# Reshaping a nanobody against an AB hydrolase-1 domain-containing protein

The starting design is a 119-residue nanobody (VHH) set against an AB hydrolase-1 domain-containing protein from Candidatus Curtissbacteria.

Target sequence, possibly one domain of the protein: MFREKRSFKNSRGLNLLAIFEGRNRNSPAVVMCHGFGSSKDSESTSDLAQKLITSGFNVYRFDFTGCGQSEGNLDQCTPNAGLDDLSSAVRNLGKEKFALYGSSYGGFISLMYASGKKITSS

Starting nanobody: QVQLVESGGGLVQPGGSLRLSCAASGSDSPPAEMGWYRQAPGEQRESVASMLKLGPAFYADSVKGRFTISRDNAKNTVALQMNSLKPEDTAVYYCHAIFLEGILLRTYWGQGTQVTVSS

Folding the sequences together gives this model.
Amino acid sequence: MFREKRSFKNSRGLNLLAIFEGRNRNSPAVVMCHGFGSSKDSESTSDLAQKLITSGFNVYRFDFTGCGQSEGNLDQCTPNAGLDDLSSAVRNLGKEKFALYGSSYGGFISLMYASGKKITSS
Amino acid sequence: QVQLVESGGGLVQPGGSLRLSCAASGSDSPPAEMGWYRQAPGEQRESVASMLKLGPAFYADSVKGRFTISRDNAKNTVALQMNSLKPEDTAVYYCHAIFLEGILLRTYWGQGTQVTVSS
Repeated sequence: MFREKRSFKNSRGLNLLAIFEGRNRNSPAVVMCHGFGSSKDSESTSDLAQKLITSGFNVYRFDFTGCGQSEGNLDQCTPNAGLDDLSSAVRNLGKEKFALYGSSYGGFISLMYASGKKITSS
Repeated sequence: QVQLVESGGGLVQPGGSLRLSCAASGSDSPPAEMGWYRQAPGEQRESVASMLKLGPAFYADSVKGRFTISRDNAKNTVALQMNSLKPEDTAVYYCHAIFLEGILLRTYWGQGTQVTVSS
């Protein structure tokens, strides 16, 4: 078991907070993108993170601009800010492969980020 | 199978300009994100600029206003126009791309191209 608190800057110079957690560093990573006004530490986010870890994934969860322990104000939590935050989080994760999970706002950001090719619908 | 090939590096005087280009092969779809990192001797690799498929673009503070990133999604290429170059911009520049492959996102790197800014 490992649990790393991380901080990193987005492209706008704001400091964001993340937790990278799992059982084995070589396991597949999931980047969790929380919903509007929520955080990486909400009960629902934390509960899903533990279930993913129990299922054999590593989890990287971060606070978007203006949320949780990240810098900024909630009124700065725009779509472009979310994309900057996610792009910066992916750089901080530093893994060659990863999946995205998103809820509400985080779901929208995750889909916009991944739209670099046709996404097979669910 | 995805390969990234950089071009456009070289030696230039301070205040000069260079244009870097990177072409991705081995995929039918444009990547979710393409961009540039750089690494100077003895330093960690740092992000310079990146651009999502449909934008926006993101820039490191040290290059804002001087560097411009652009993409041609039809050709799976990314370019970096570097103006007002400074000796501090001297580094190996690496192309970087993230592709969605099934449900996973996967990162690819180019071999690097040298940029030297010196009088």

Numbering runs sequentially along each chain, with no antibody scheme. Every structure and effect on binding described here is predicted by computation rather than measured.

The nanobody's CDR3 lies along the target, with Leu105 and Thr107 forming backbone hydrogen bonds to target Phe98 and Glu96, respectively. In CDR1, Glu33 hydrogen-bonds to target Ser87 and Tyr113 and forms a salt bridge with target Arg91. CDR2 covers a largely helical surface, where Leu52 rests against target Leu83 and Tyr113, and Phe58 against target Ser11, Asp84 and Ser87.

Each step makes substitutions in the running best nanobody, initially this design.

## 1. Leu52 to Trp

With Leu52 to Trp in CDR2, predicted binding goes down sharply. The indole keeps leucine's contact with target Leu83 but loses Tyr113. Binder Phe58 also leaves target Ser87, and framework Lys64 loses its hydrogen bond to the backbone of target Ser11. The extra bulk may unsettle the surrounding fit, and leucine stays.

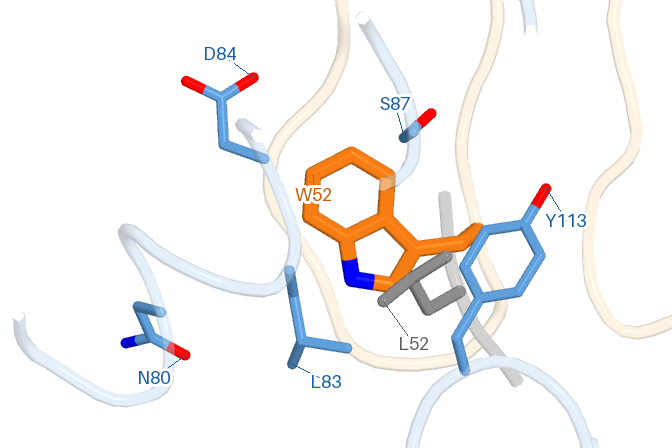
Leu52 to Trp near target Leu83 and Tyr113, with the old side chain gray, the new one orange and target residues blue. Here and below, any dashes link polar atoms that lie close in one sampled model; the text goes by what most predictions agree on, which may be fewer bonds.

## 2. Pro56 to Val

In the case of Pro56 to Val in CDR2, modelled binding improves. Proline rests against target Asn80, whereas valine only grazes Asn80 and Leu83. Nearby, however, binder Leu54 gains contact with target Met112, Lys117 and Lys118. Removing proline's backbone constraint plausibly lets the loop settle differently. This variant becomes the running best.

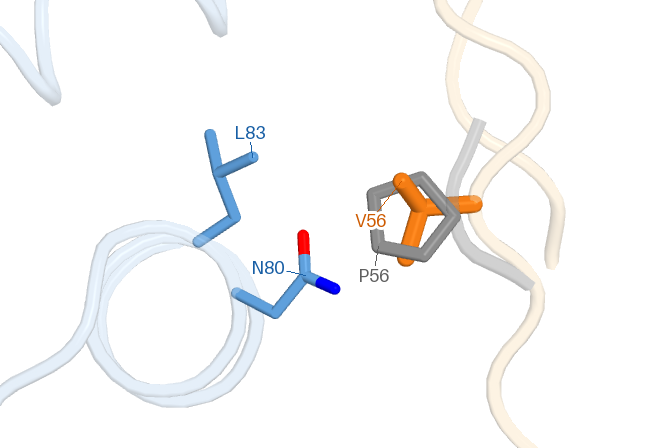
Pro56 to Val beside target Asn80 and Leu83.

## 3. Ala32 to Val and Thr107 to Glu

Once Ala32 to Val in CDR1 and Thr107 to Glu in CDR3 are introduced, the nanobody is predicted to bind more weakly. Valine touches target Tyr113 and Ala114, as alanine does. Glutamate keeps the backbone bond to target Glu96 and adds contact with Lys95. Placing one acid beside another may be costly, but the substitutions are not separated, and both are dropped.

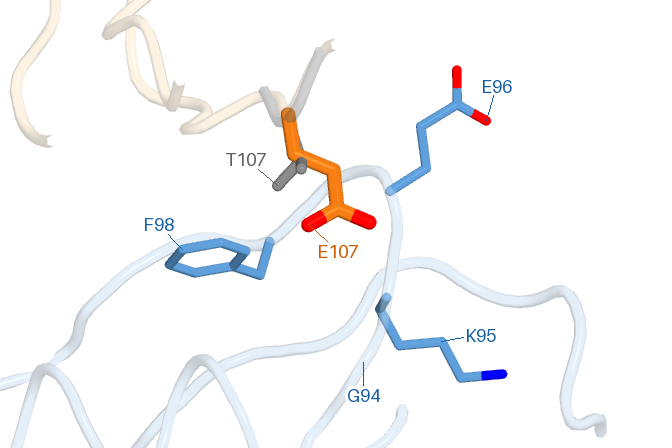
Thr107 to Glu near target Lys95, Glu96 and Phe98.

## 4. Glu33 to Arg

With Glu33 to Arg in CDR1, computed binding falls steeply. The variant cannot be placed reliably, so its contacts are unknown. Glutamate suits the hydroxyls of target Ser87 and Tyr113 and the positive charge of Arg91, which a longer, positive side chain would probably repel. The nanobody keeps Glu33.

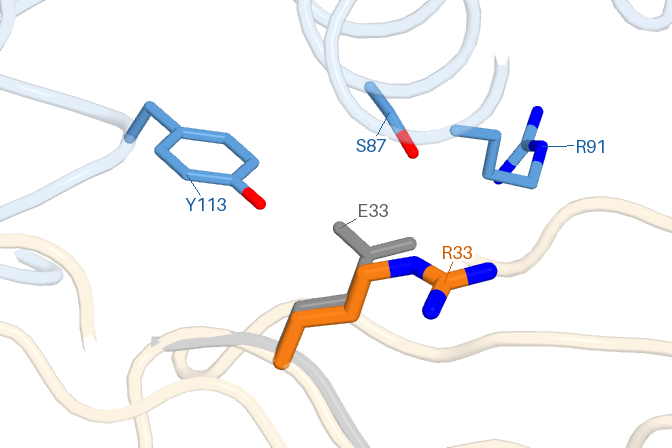
Glu33 to Arg, overlaid on the earlier design's pose, with target Ser87, Arg91 and Tyr113.

## 5. Leu52 to Tyr and Phe58 to Leu

As for Leu52 to Tyr with Phe58 to Leu, both in CDR2, predicted binding suffers badly. The original side chains both touch target Leu83, so the pair redistributes bulk over one patch. No trustworthy arrangement of the complex emerges to show which substitution matters, and neither is kept.

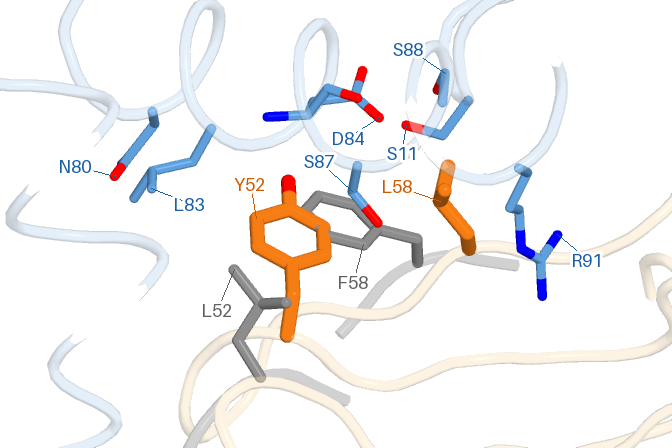
Leu52 to Tyr and Phe58 to Leu, with target Leu83, Asp84 and Ser87.

## 6. Lys53 to Leu and Leu100 to Ile

Once Lys53 to Leu in CDR2 and Leu100 to Ile in CDR3 are made, the nanobody becomes a much weaker binder in the model. Binder Leu53 still meets target Gly116 but lacks lysine's hydrogen bond to the backbone of target Ser115. Binder Ile100 preserves the contact with target Ala114. The lost bond or isoleucine's branching near the backbone could contribute, and both substitutions are discarded.

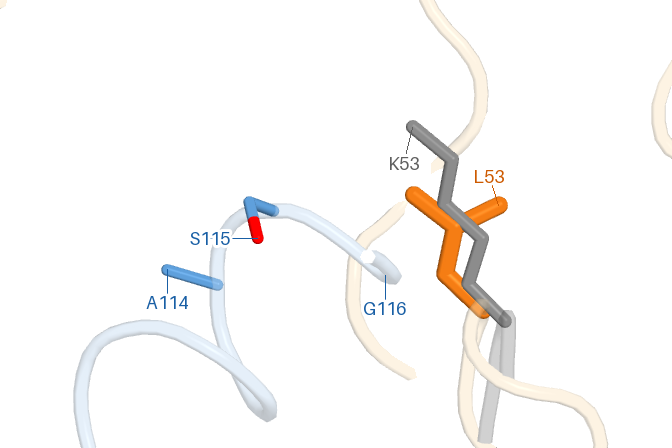
Lys53 to Leu beside target Ala114, Ser115 and Gly116.

## 7. Ala32 to Tyr and Ile98 to Phe

With Ala32 to Tyr in CDR1 and Ile98 to Phe in CDR3, expected binding drops greatly. In the running best, Ala32 touches target Tyr113 and Ala114, and binder Ile98 touches target Phe98. The added rings may crowd these surfaces, though without a dependable pose that remains a guess. The running best is unchanged.

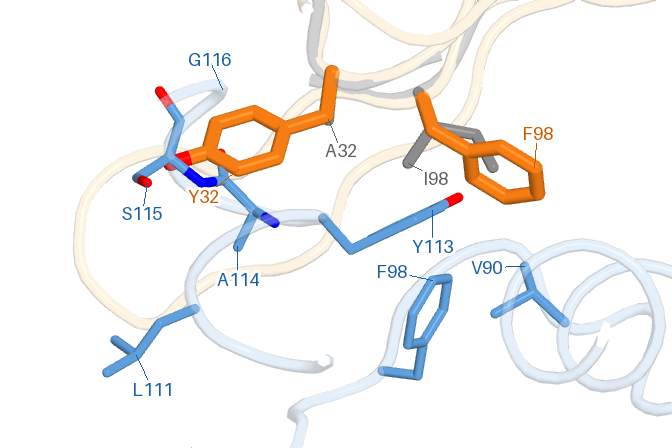
Ala32 to Tyr and Ile98 to Phe, overlaid on the earlier design's pose, near target Phe98, Tyr113 and Ala114.

## 8. Tyr59 to Leu and Leu100 to Trp

In the case of Tyr59 to Leu in CDR2 with Leu100 to Trp in CDR3, modelled binding suffers severely. Either residue at binder position 59 only brushes target Ser11. Tryptophan stays against target Ala114 and adds a hydrogen bond to its backbone.

Elsewhere, binder Ala32 loses target Tyr113, binder Leu54 loses target Lys117 and Lys118, and binder Arg106 nears the similarly charged target Lys97. These changes may outweigh the new bond. Neither substitution is retained.

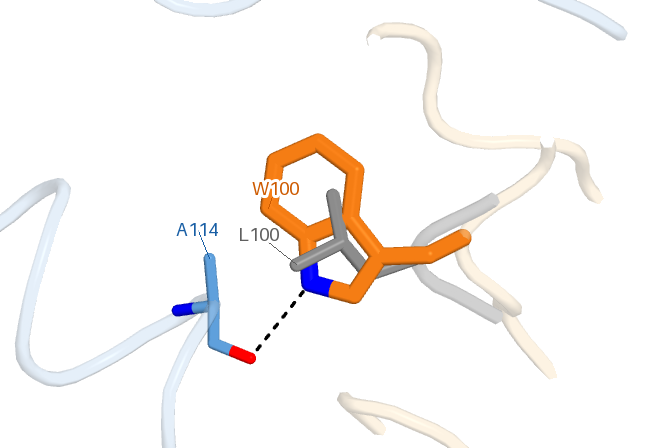
Leu100 to Trp beside target Ala114.

## 9. Ile98 to Tyr

Once Ile98 to Tyr is introduced in CDR3, predicted binding is neither clearly tighter nor weaker. Tyrosine maintains contact with target Phe98 and reaches Val90. Binder Thr107 gains a hydrogen bond to the backbone of target Glu96, while binder Arg106 approaches the positive target Lys97. A ring seems to fit without net benefit, so isoleucine stays.

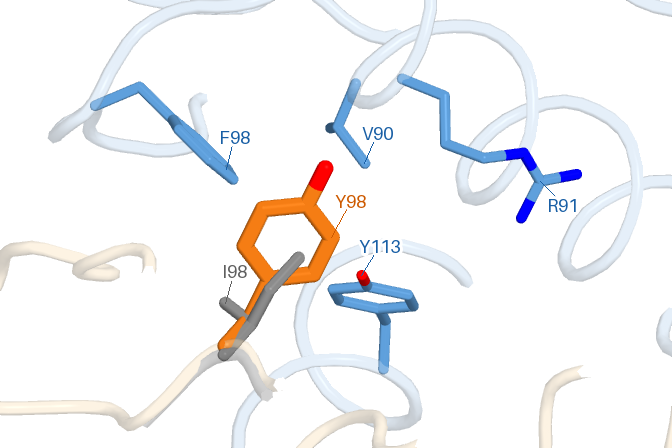
Ile98 to Tyr among target Val90, Arg91, Phe98 and Tyr113.

## 10. Leu54 to Ile

With Leu54 to Ile in CDR2, computed binding stays about level. Isoleucine holds on to target Gly116 and Lys117 but gives up Met112 and Lys118. A similarly sized aliphatic side chain apparently serves even with this smaller footprint. The running best keeps leucine.

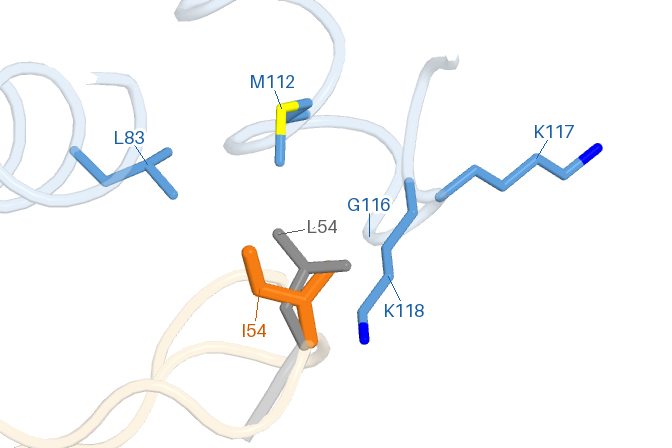
Leu54 to Ile near target Met112, Gly116, Lys117 and Lys118.

## 11. Leu52 to Tyr and Thr107 to Ile

As for Leu52 to Tyr with Thr107 to Ile, predicted binding suffers greatly. Tyrosine keeps leucine's partners, adds target Asp84 and hydrogen-bonds to target Ser87. Isoleucine preserves the backbone bond to target Glu96 and reaches Phe98. Yet binder Leu54 parts from target Gly116, Lys117 and Lys118, suggesting that local gains come at the expense of CDR2's seating. The pair is dropped.

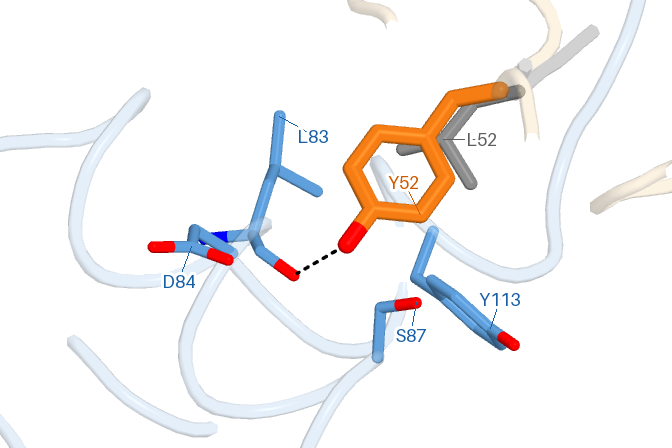
Leu52 to Tyr with target Leu83, Asp84, Ser87 and Tyr113.

## 12. Ser50 to Tyr

Once Ser50 to Tyr enters CDR2, the nanobody is expected to bind more weakly. Serine hydrogen-bonds to target Arg91; tyrosine does too, while also bonding to Asp84 and touching Ser87. Meanwhile, binder Phe58 loses target Ser87, and binder Lys64 loses its bond to target Ser11. The ring may compete with its neighbors for space, and serine remains.

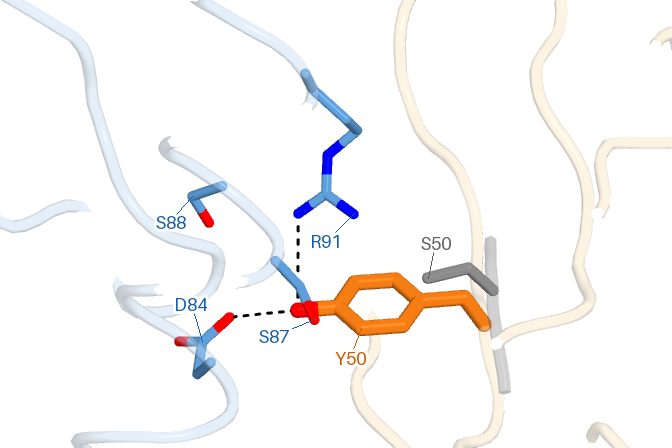
Ser50 to Tyr near target Asp84, Ser87 and Arg91.

## 13. Leu52 to Trp

With Leu52 to Trp, now alongside binder Val56, predicted binding again goes down sharply. This time the indole retains target Leu83 and Tyr113, reaches Met112 and bonds to the Tyr113 backbone. Binder Leu54 loses target Met112, however, and the bond from binder Lys64 to target Ser11 disappears. Tryptophan appears to displace existing interactions and is not kept.

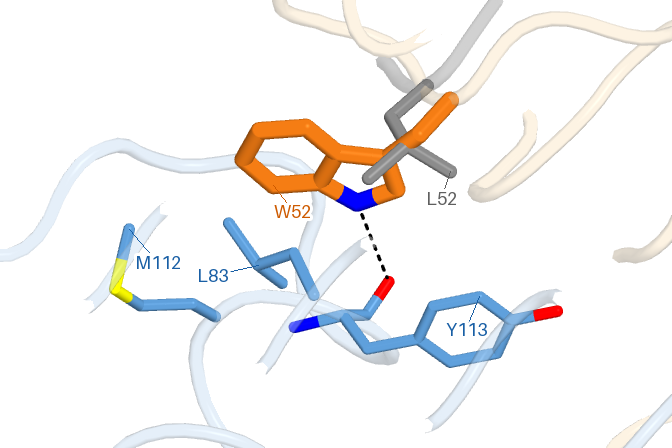
Leu52 to Trp with target Leu83, Met112 and Tyr113.

## 14. Leu104 to Trp and Thr107 to Arg

In the case of Leu104 to Trp with Thr107 to Arg, both in CDR3, modelled binding improves. Where leucine touches only target Ala99, the broad indole also covers Pro28, Lys97 and Phe98. Arginine keeps the backbone pairing with target Glu96 and, being a long hydrogen-bond donor, reaches the backbones of target Val90 and Lys95. Framework Ser47 also meets target Arg91. Either substitution could drive the gain, and both enter the running best.

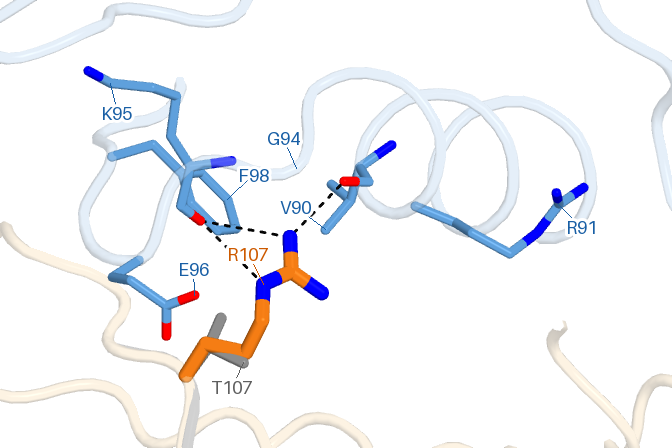
Thr107 to Arg near target Val90, Lys95 and Glu96.

## 15. Leu54 to Phe

Once Leu54 to Phe is made in CDR2, the nanobody becomes a weaker binder in the model. The ring keeps target Met112 and Gly116 and gains Leu83, but leaves Lys117 and Lys118. Binder Leu105 gains contact with target Tyr113. A flat ring may follow this target loop less well than leucine or isoleucine does, and leucine stays.

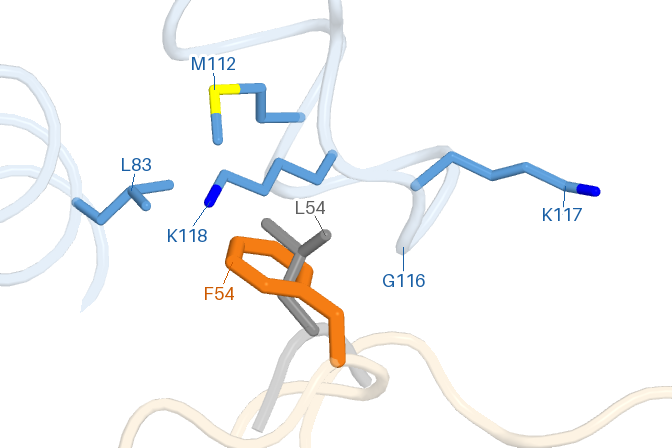
Leu54 to Phe among target Leu83, Met112, Lys117 and Lys118.

## 16. Leu52 to Trp and Lys53 to Asn

With Leu52 to Trp and Lys53 to Asn in CDR2, computed binding goes down. Tryptophan adds target Asp84 and Ser87 to leucine's contacts. Asparagine gives up lysine's hold on target Ser115 and Gly116, merely skimming Asn80, Leu83 and Ile119. The whole nanobody shifts, rearranging contacts around target Arg91 and separating binder Leu54 from target Met112. Neither substitution can be singled out, and both are dropped.

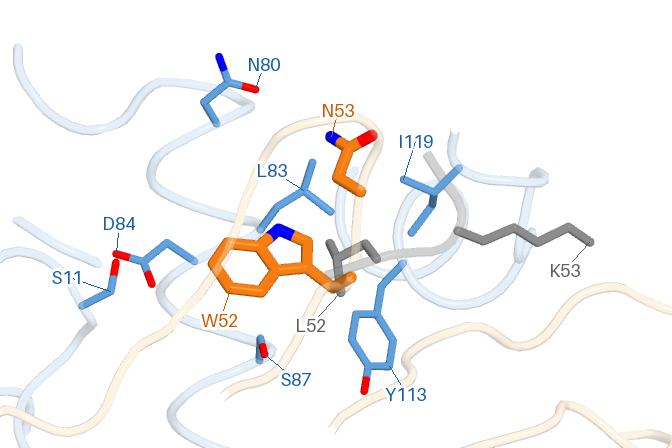
Leu52 to Trp and Lys53 to Asn near target Asn80, Leu83, Ser87 and Tyr113.

## 17. Phe58 to His

As for Phe58 to His in CDR2, predicted binding improves. Histidine trades phenylalanine's contacts with target Ser11, Leu83, Asp84 and Ser87 for Arg91. Binder Ser50 gains a hydrogen bond to that arginine, while binder Leu52 and Val56 gain target Ser87 and Leu83, respectively. Some contacts lapse, including binder Lys64's bond to target Ser11. The smaller, more polar ring may suit this partly charged surface and let its neighbors settle closer. Histidine joins the running best.

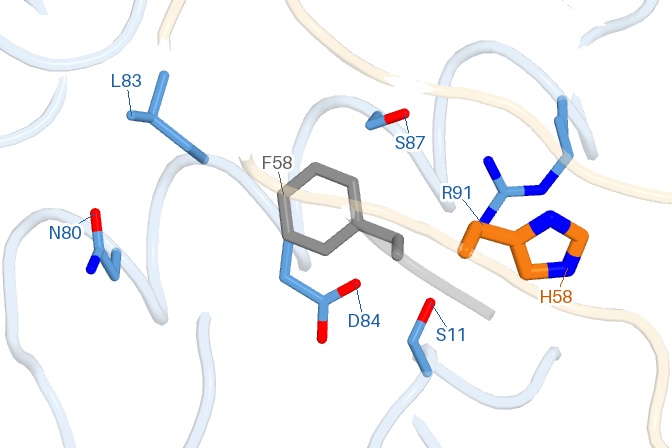
Phe58 to His with target Leu83, Asp84, Ser87 and Arg91.

## 18. Ala57 to Ser

Once Ala57 to Ser is introduced in CDR2, the nanobody is predicted to bind about as tightly as before. Both residues make only glancing contact with target Ser11, so the added hydroxyl probably has little to engage. Alanine is retained.

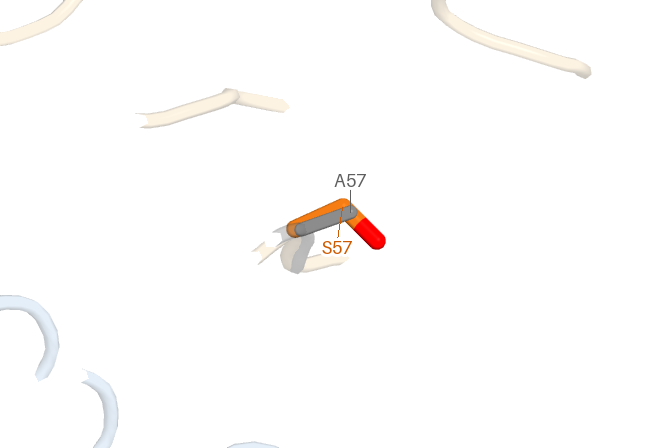
Ala57 to Ser, with no target residue near enough to draw.

## What this target wants from a binder

The overall best design carries Pro56 to Val, Phe58 to His, Leu104 to Trp and Thr107 to Arg. It is predicted to bind far better than the start, and its interface is modelled with confidence.

Final nanobody: QVQLVESGGGLVQPGGSLRLSCAASGSDSPPAEMGWYRQAPGEQRESVASMLKLGVAHYADSVKGRFTISRDNAKNTVALQMNSLKPEDTAVYYCHAIFLEGIWLRRYWGQGTQVTVSS

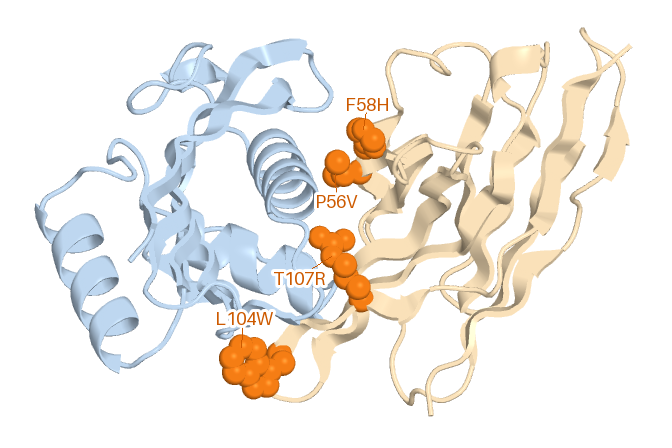
The final complex, with the target pale blue, the nanobody pale orange and side chains that differ from the start as orange spheres.

In CDR3, the predictions favor backbone pairing from binder positions 105 and 107 to target Phe98 and Glu96, with hydrophobic Leu105 against target Phe98, Leu100 and Tyr113. They also favor a broad aromatic at binder position 104 together with arginine at 107, a combination tested only as a pair.

Over the target's helices, they favor acidic binder Glu33 facing target Ser87 and Tyr113, and polar binder Ser50 and His58 beside target Arg91. Moderately sized aliphatic side chains suit binder positions 52, 54 and 56 around target Leu83.

They disfavor arginine at binder position 33 and aromatic rings at 50 and 54. Every variant with a ring at 52 or a replacement for Lys53 also fares worse, although many carry a second substitution. Across this interface, the predictions favor side chains that leave their neighbors well seated over larger ones that simply touch more of the target.